# Nanobody variants against an Imperialibacter response regulator

The starting design was a 124-residue nanobody (VHH) that rested its CDR2 and CDR3 loops on a two-component response regulator from Imperialibacter, whose sequence here may represent a single domain. All structures and binding effects below were computed, and none was measured experimentally.

Target sequence: MIQETEDQPYLLLADDSEEDADLTARVLRGGKLIEHVVHFYDGAQLLDYVFSSSFRAHPLLLLLDLDMPKTHGLEVLRKMKGDGDKKHIPVVVMSGCSDEGVIKQTYELGVNGFVRKHTQFEKFKEEILHVGEFWLKTNYYPGFWNSRQV

Starting nanobody: QVQLQESGGGLVQAGGSLRLSCTTSGRTSSIPLVSWFRQAPGEEREFVGAISLLIDYTYYADSVKGRFTISRDNAKNTFYLQMNSLKTEDTAVYYCAASRNGMYRSSPRYYDYWGQGTQVTVSS

Numbering runs sequentially along each chain, not by an antibody scheme. In CDR2, L54, I55, Y57 and Y59 covered a largely hydrophobic patch formed by target Y10, H36, V38, F40 and Y49. In CDR3, M103 lay between a target helix (A21, A25) and strand (V37, H39). Nearby, binder R105 formed salt bridges with target E18 and D22, binder N101 hydrogen-bonded to target R29, and binder Y104 leaned on target Y41. Each mutant was compared with the working design, the best one up to that point.

## L54I

Under L54I, predicted affinity rose sharply. The leucine had touched target H36 and made a backbone hydrogen bond to target R56. Isoleucine kept both and also reached target Y10 and V38. It branches closer to the backbone than leucine, a shape that probably fitted this patch better. The replacement was carried forward.

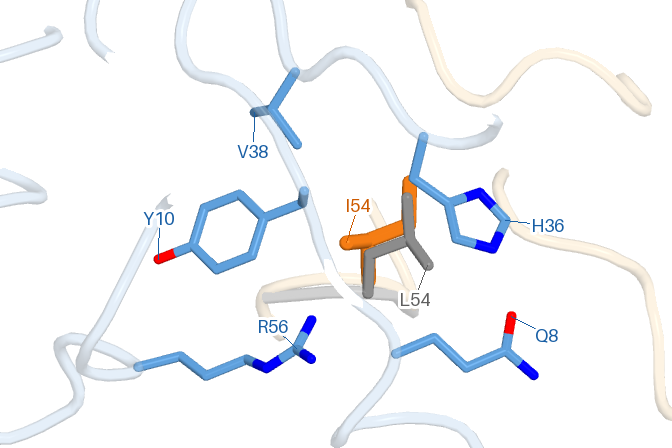
L54I near target Q8, Y10, H36, V38 and R56, with the old side chain gray, the new one orange and target residues blue. Throughout, dashed lines are the polar contacts of just the one model drawn; some don't hold up in repeat predictions, and the text doesn't count them.

## D56G

With D56G, the nanobody was predicted to bind more tightly. Neither residue at this CDR2 position held a lasting contact with the target, although binder S29 in CDR1 gained a backbone hydrogen bond to target T5. Glycine may have helped indirectly, by relaxing the loop or removing a charge. It joined the working design.

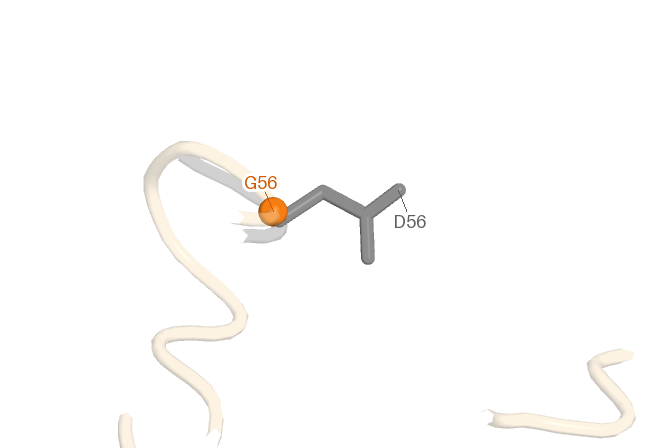
D56G, with no target residue near enough to be drawn.

## M103W

Following M103W, the nanobody was expected to bind far less tightly. Tryptophan retained target A25, V37 and H39, reached target R29 and hydrogen-bonded to target D22, but lost target A21. Its rigid rings probably fitted between helix and strand less well than flexible methionine. M103 stayed.

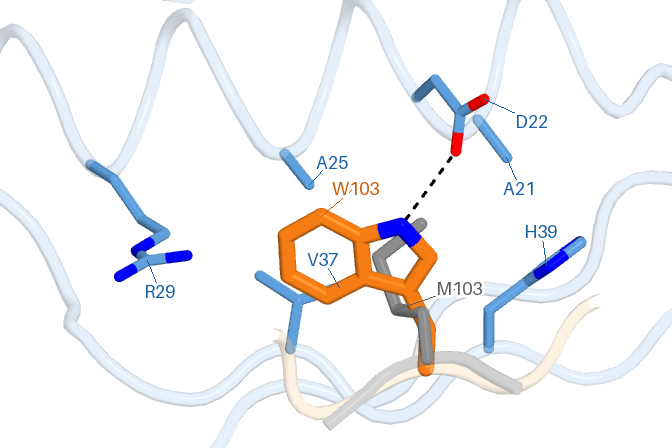
M103W among target A21, D22, A25, R29, V37 and H39.

## S29T, G102Y, R105N and S106T

Under S29T, G102Y, R105N and S106T, predicted affinity fell steeply, and the mutant could not be placed reliably on the target. Binder R105 had paired with target D22 and hydrogen-bonded to target H39 and Y41, while binder G102 had grazed target R29 and V37. Lost charge or crowding by tyrosine could have contributed, but no replacement was isolated. None was kept.

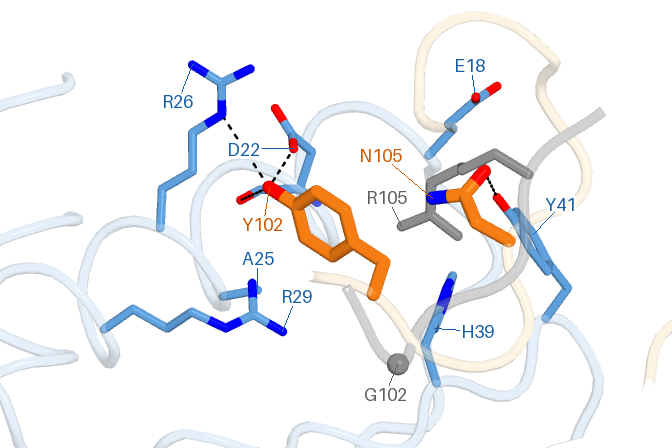
G102Y and R105N with target E18, D22, A25, R26, R29, H39 and Y41.

## V34M, I54L, M103Y and Y104F

With V34M, I54L, M103Y and Y104F, modelled binding was much looser. No dependable pose emerged. The set undid the favorable isoleucine at binder position 54 and put a ring in place of M103, both plausible causes. Binder V34 had made no regular target contact, and Y104 had rested on target Y41. The working design stood.

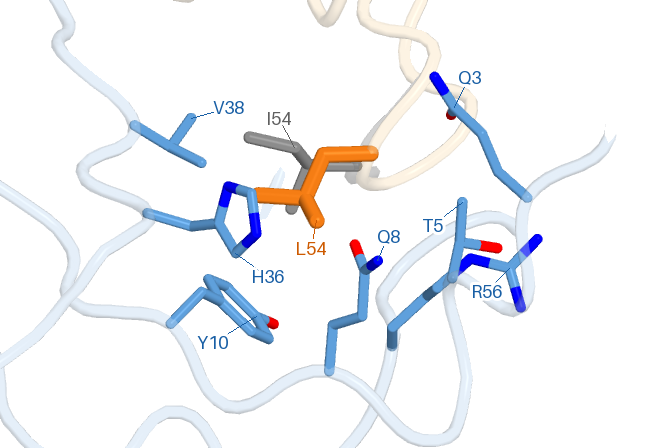
I54L with target Q3, T5, Q8, Y10, H36, V38 and R56.

## S29R, Y57S, Y59T and Y104V

Following S29R, Y57S, Y59T and Y104V, the mutant was expected to bind about as tightly as the working design. The smaller residues at binder positions 57 and 59 let go of target F40, D48 and Y49, and V104 only brushed target Y41. Binder R29 kept the backbone bond to target T5 and added contact with target I2. That may have offset the losses, though the contacts did not fully explain the tie. The set was not adopted.

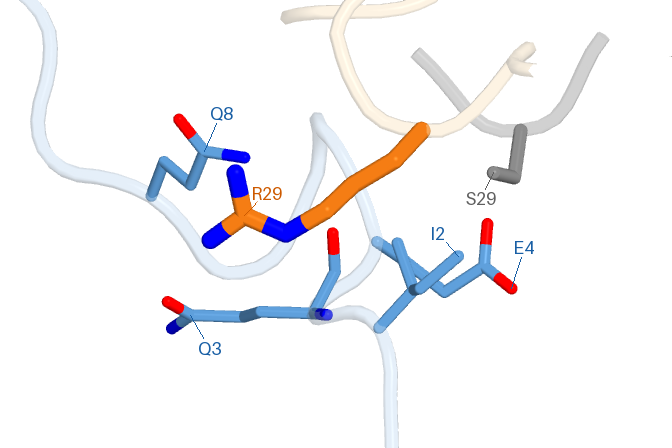
S29R beside target I2, Q3, E4 and Q8.

## Y110S

Under Y110S, predicted affinity hardly moved. This CDR3 tyrosine had hydrogen-bonded to target D22, whereas serine made no persistent contact, so the bond apparently contributed little in this design. Y110 was retained.

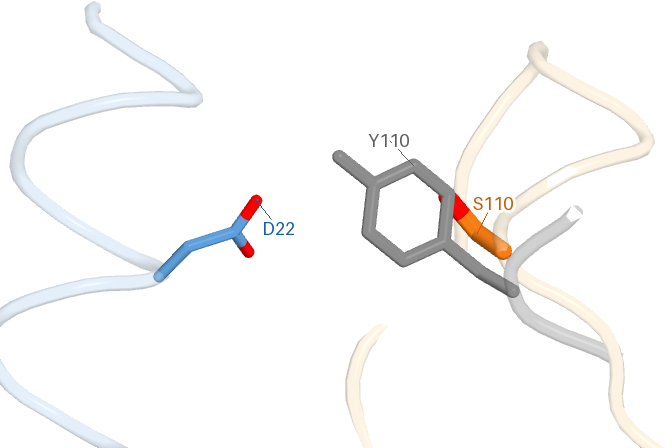
Y110S near target D22.

## M103Y

With M103Y alone, computed binding was much looser. Tyrosine hydrogen-bonded to target D22 but lost target A21 and V37, and the salt bridge from binder R105 to target D22 also disappeared. As with tryptophan, a new polar bond seemed poor compensation for methionine's fit. The replacement was dropped.

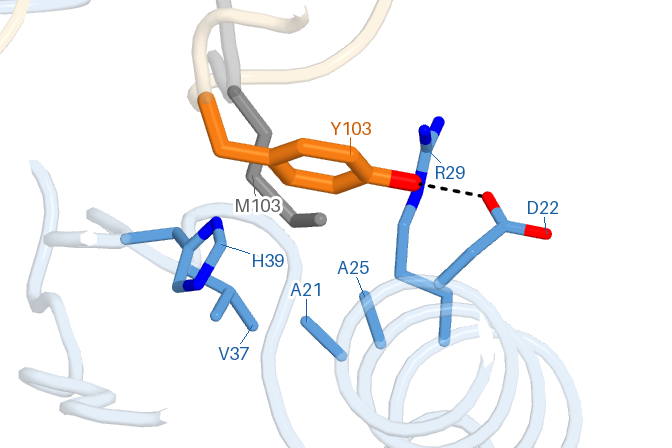
M103Y among target A21, D22, A25, R29, V37 and H39.

## Y57F

Following Y57F, the nanobody was predicted to bind less tightly. The ring still lay against target F40 and Y49 and now touched target Q45, but without its hydroxyl it lost the hydrogen bond to target D48. That loss may have mattered, although the mutant containing Y57S had given up the same bond at no net cost. Y57 stayed.

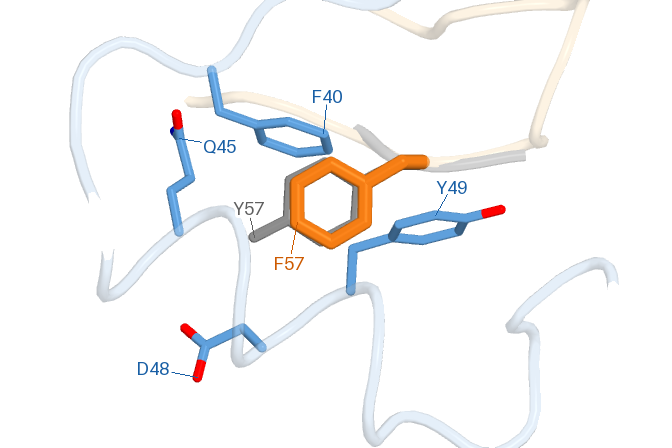
Y57F with target F40, Q45, D48 and Y49.

## R105F and S106Y

Under R105F and S106Y, predicted affinity rose. Binder F105 gave up arginine's salt bridge and hydrogen bonds and lay against target E18 and D22. Where binder S106 had skimmed target E18, tyrosine settled on target Y41 and made backbone hydrogen bonds to both E18 and Y41. Binder S107 gained bonds to target E18, and binder Y104 to target Q45. This network probably outweighed the losses, though neither replacement could be credited alone. Both were carried forward.

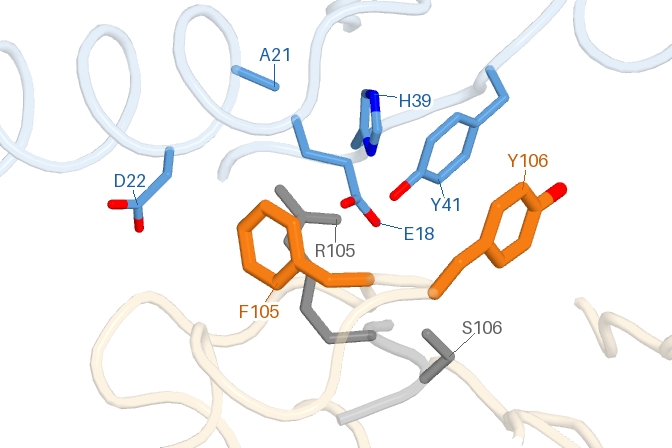
R105F and S106Y with target E18, A21, D22, H39 and Y41.

## S107T

With S107T, modelled binding was much like that of the working design. Threonine preserved serine's backbone and side-chain hydrogen bonds to target E18, and its extra methyl group seemed to add nothing. S107 remained.

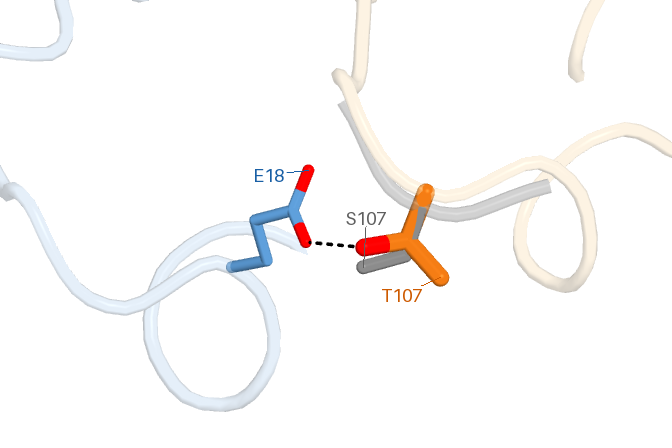
S107T beside target E18.

## I55W, N101D, Y104M and Y110S

Following I55W, N101D, Y104M and Y110S, the nanobody was expected to bind far less tightly, and its position on the target became uncertain. Binder I55 had nestled among target Y10, V38, F40 and Y49, where tryptophan may have been too large. Binder N101 had hydrogen-bonded to target D22, which aspartate could repel. The individual effects were unresolved, and the set was discarded.

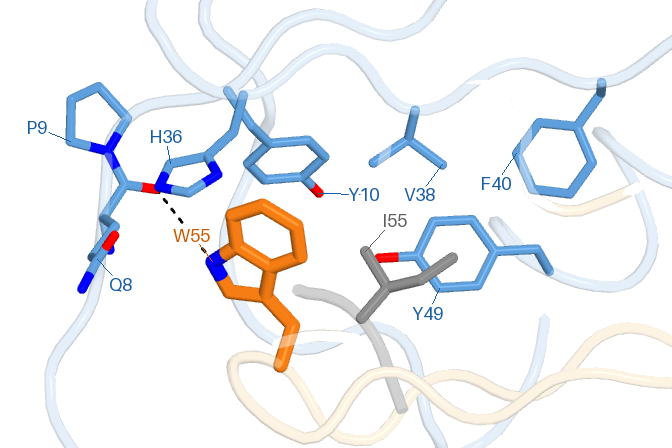
I55W with target Q8, P9, Y10, H36, V38, F40 and Y49.

## Y110A

Under Y110A, predicted affinity fell. In this working design the tyrosine lay against target E18 and D22. Alanine lost those contacts, the pose shifted, and binder Y57 and Y59 parted from target Q45. Since Y110S had been neutral earlier, the ring's value may have depended on the remodelled CDR3, or alanine may simply have been a poorer substitute. Y110 stayed.

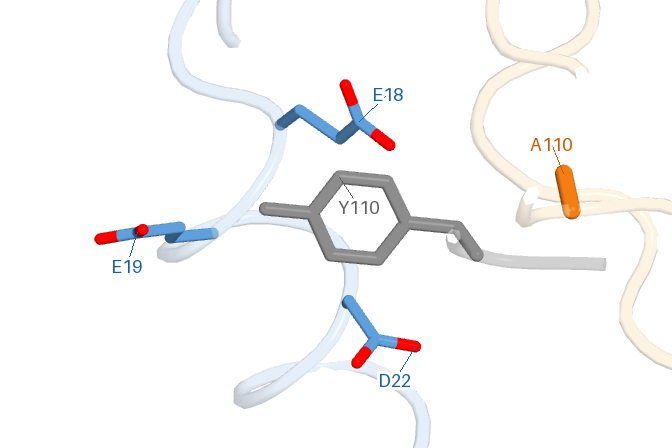
Y110A near target E18, E19 and D22.

## Y57H, Y59P, N101D and Y104W

With Y57H, Y59P, N101D and Y104W, computed binding was much looser. Binder H57 retained only target F40, and P59 lost touch with the target. Binder D101 put a negative charge beside target D22, where asparagine had made a hydrogen bond. Binder W104 stayed on target Y41, exchanging a bond to target Q45 for one to the backbone of target H39. Repulsion and thinner CDR2 packing were the likely costs. Nothing was carried forward.

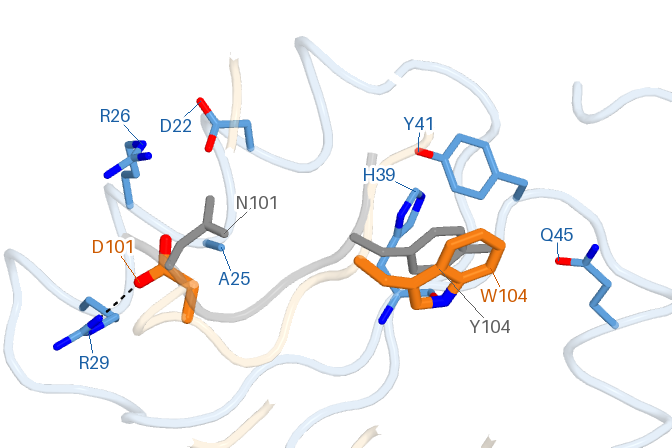
N101D and Y104W with target D22, A25, R26, R29, H39, Y41 and Q45.

## I54L and I55K

Following I54L and I55K, the nanobody was predicted to bind far less tightly, and no convincing complex formed. The isoleucines had together covered target Y10, H36, V38, F40 and Y49. Leucine had already fared worse at binder position 54, and lysine probably added the cost of burying a charge. Both isoleucines stayed.

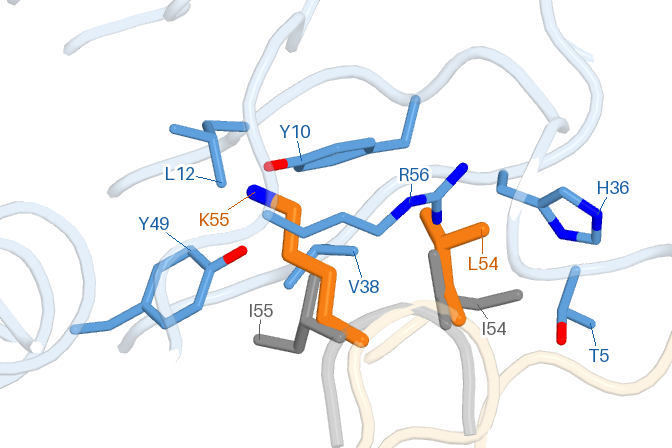
I55K and I54L laid onto the earlier design's pose, with target T5, Y10, L12, H36, V38, Y49 and R56.

## G56D, Y104F, F105R and Y110H

Under G56D, Y104F, F105R and Y110H, predicted affinity rose. The pose shifted, and binder positions 104 and 105 roughly traded places. F104 moved onto target E18, A21, D22 and H39, while R105 lay along target Y41 and hydrogen-bonded to target Q45 and the H39 backbone. Binder R109 gained a salt bridge with target E18, which binder H110 only brushed.

The CDR3 rearrangement apparently outweighed binder D56 sitting near the like-charged target E6, and binder Y57 losing target F40, Q45 and D48. No single replacement could take the credit, and all were kept.

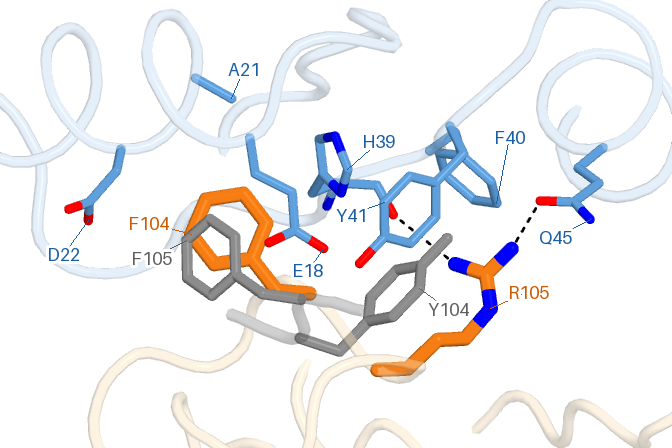
Y104F and F105R with target E18, A21, D22, H39, F40, Y41 and Q45.

## The design with L54I, Y104F, S106Y and Y110H

This last mutant was the best overall and was predicted to bind far more tightly than the start, with a confidently modelled interface. Binder positions 56 and 105 had returned to their starting residues. The framework also took part: R72, N74 and F79 met target I2, and R72 formed a salt bridge with target E6.

Final nanobody: QVQLQESGGGLVQAGGSLRLSCTTSGRTSSIPLVSWFRQAPGEEREFVGAISLIIDYTYYADSVKGRFTISRDNAKNTFYLQMNSLKTEDTAVYYCAASRNGMFRYSPRHYDYWGQGTQVTVSS

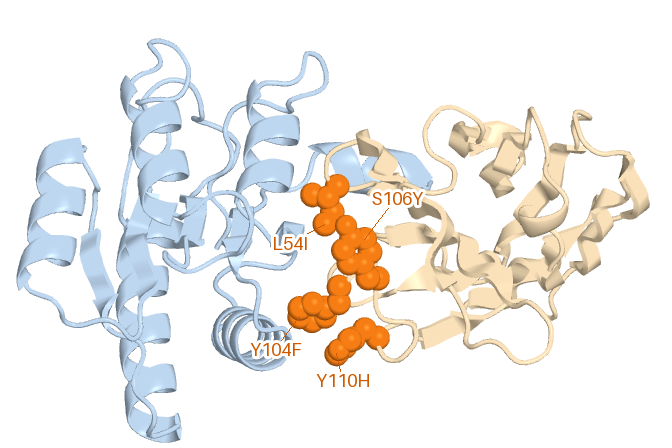
The final complex, with the target pale blue, the binder pale orange and side chains that differ from the start as orange spheres.

## What the target wanted from a binder

In CDR2, the predictions favored isoleucines at positions 54 and 55 against the hydrophobic patch around target Y10 and V38, with the clearest evidence at 54. Tyrosine was preferred to phenylalanine at binder position 57.

In CDR3, they favored flexible methionine at 103, between the target's helix and strand. The best designs also had a phenylalanine at 104 or 105 against target E18 and D22, a tyrosine at 106 on target Y41, and a small hydroxyl side chain at 107 for target E18.

The predictions disfavored leucine at binder position 54 and large aromatics at 103. Bulk or charge at 55 and an acid at 101 also looked best avoided, although these appeared only alongside other replacements.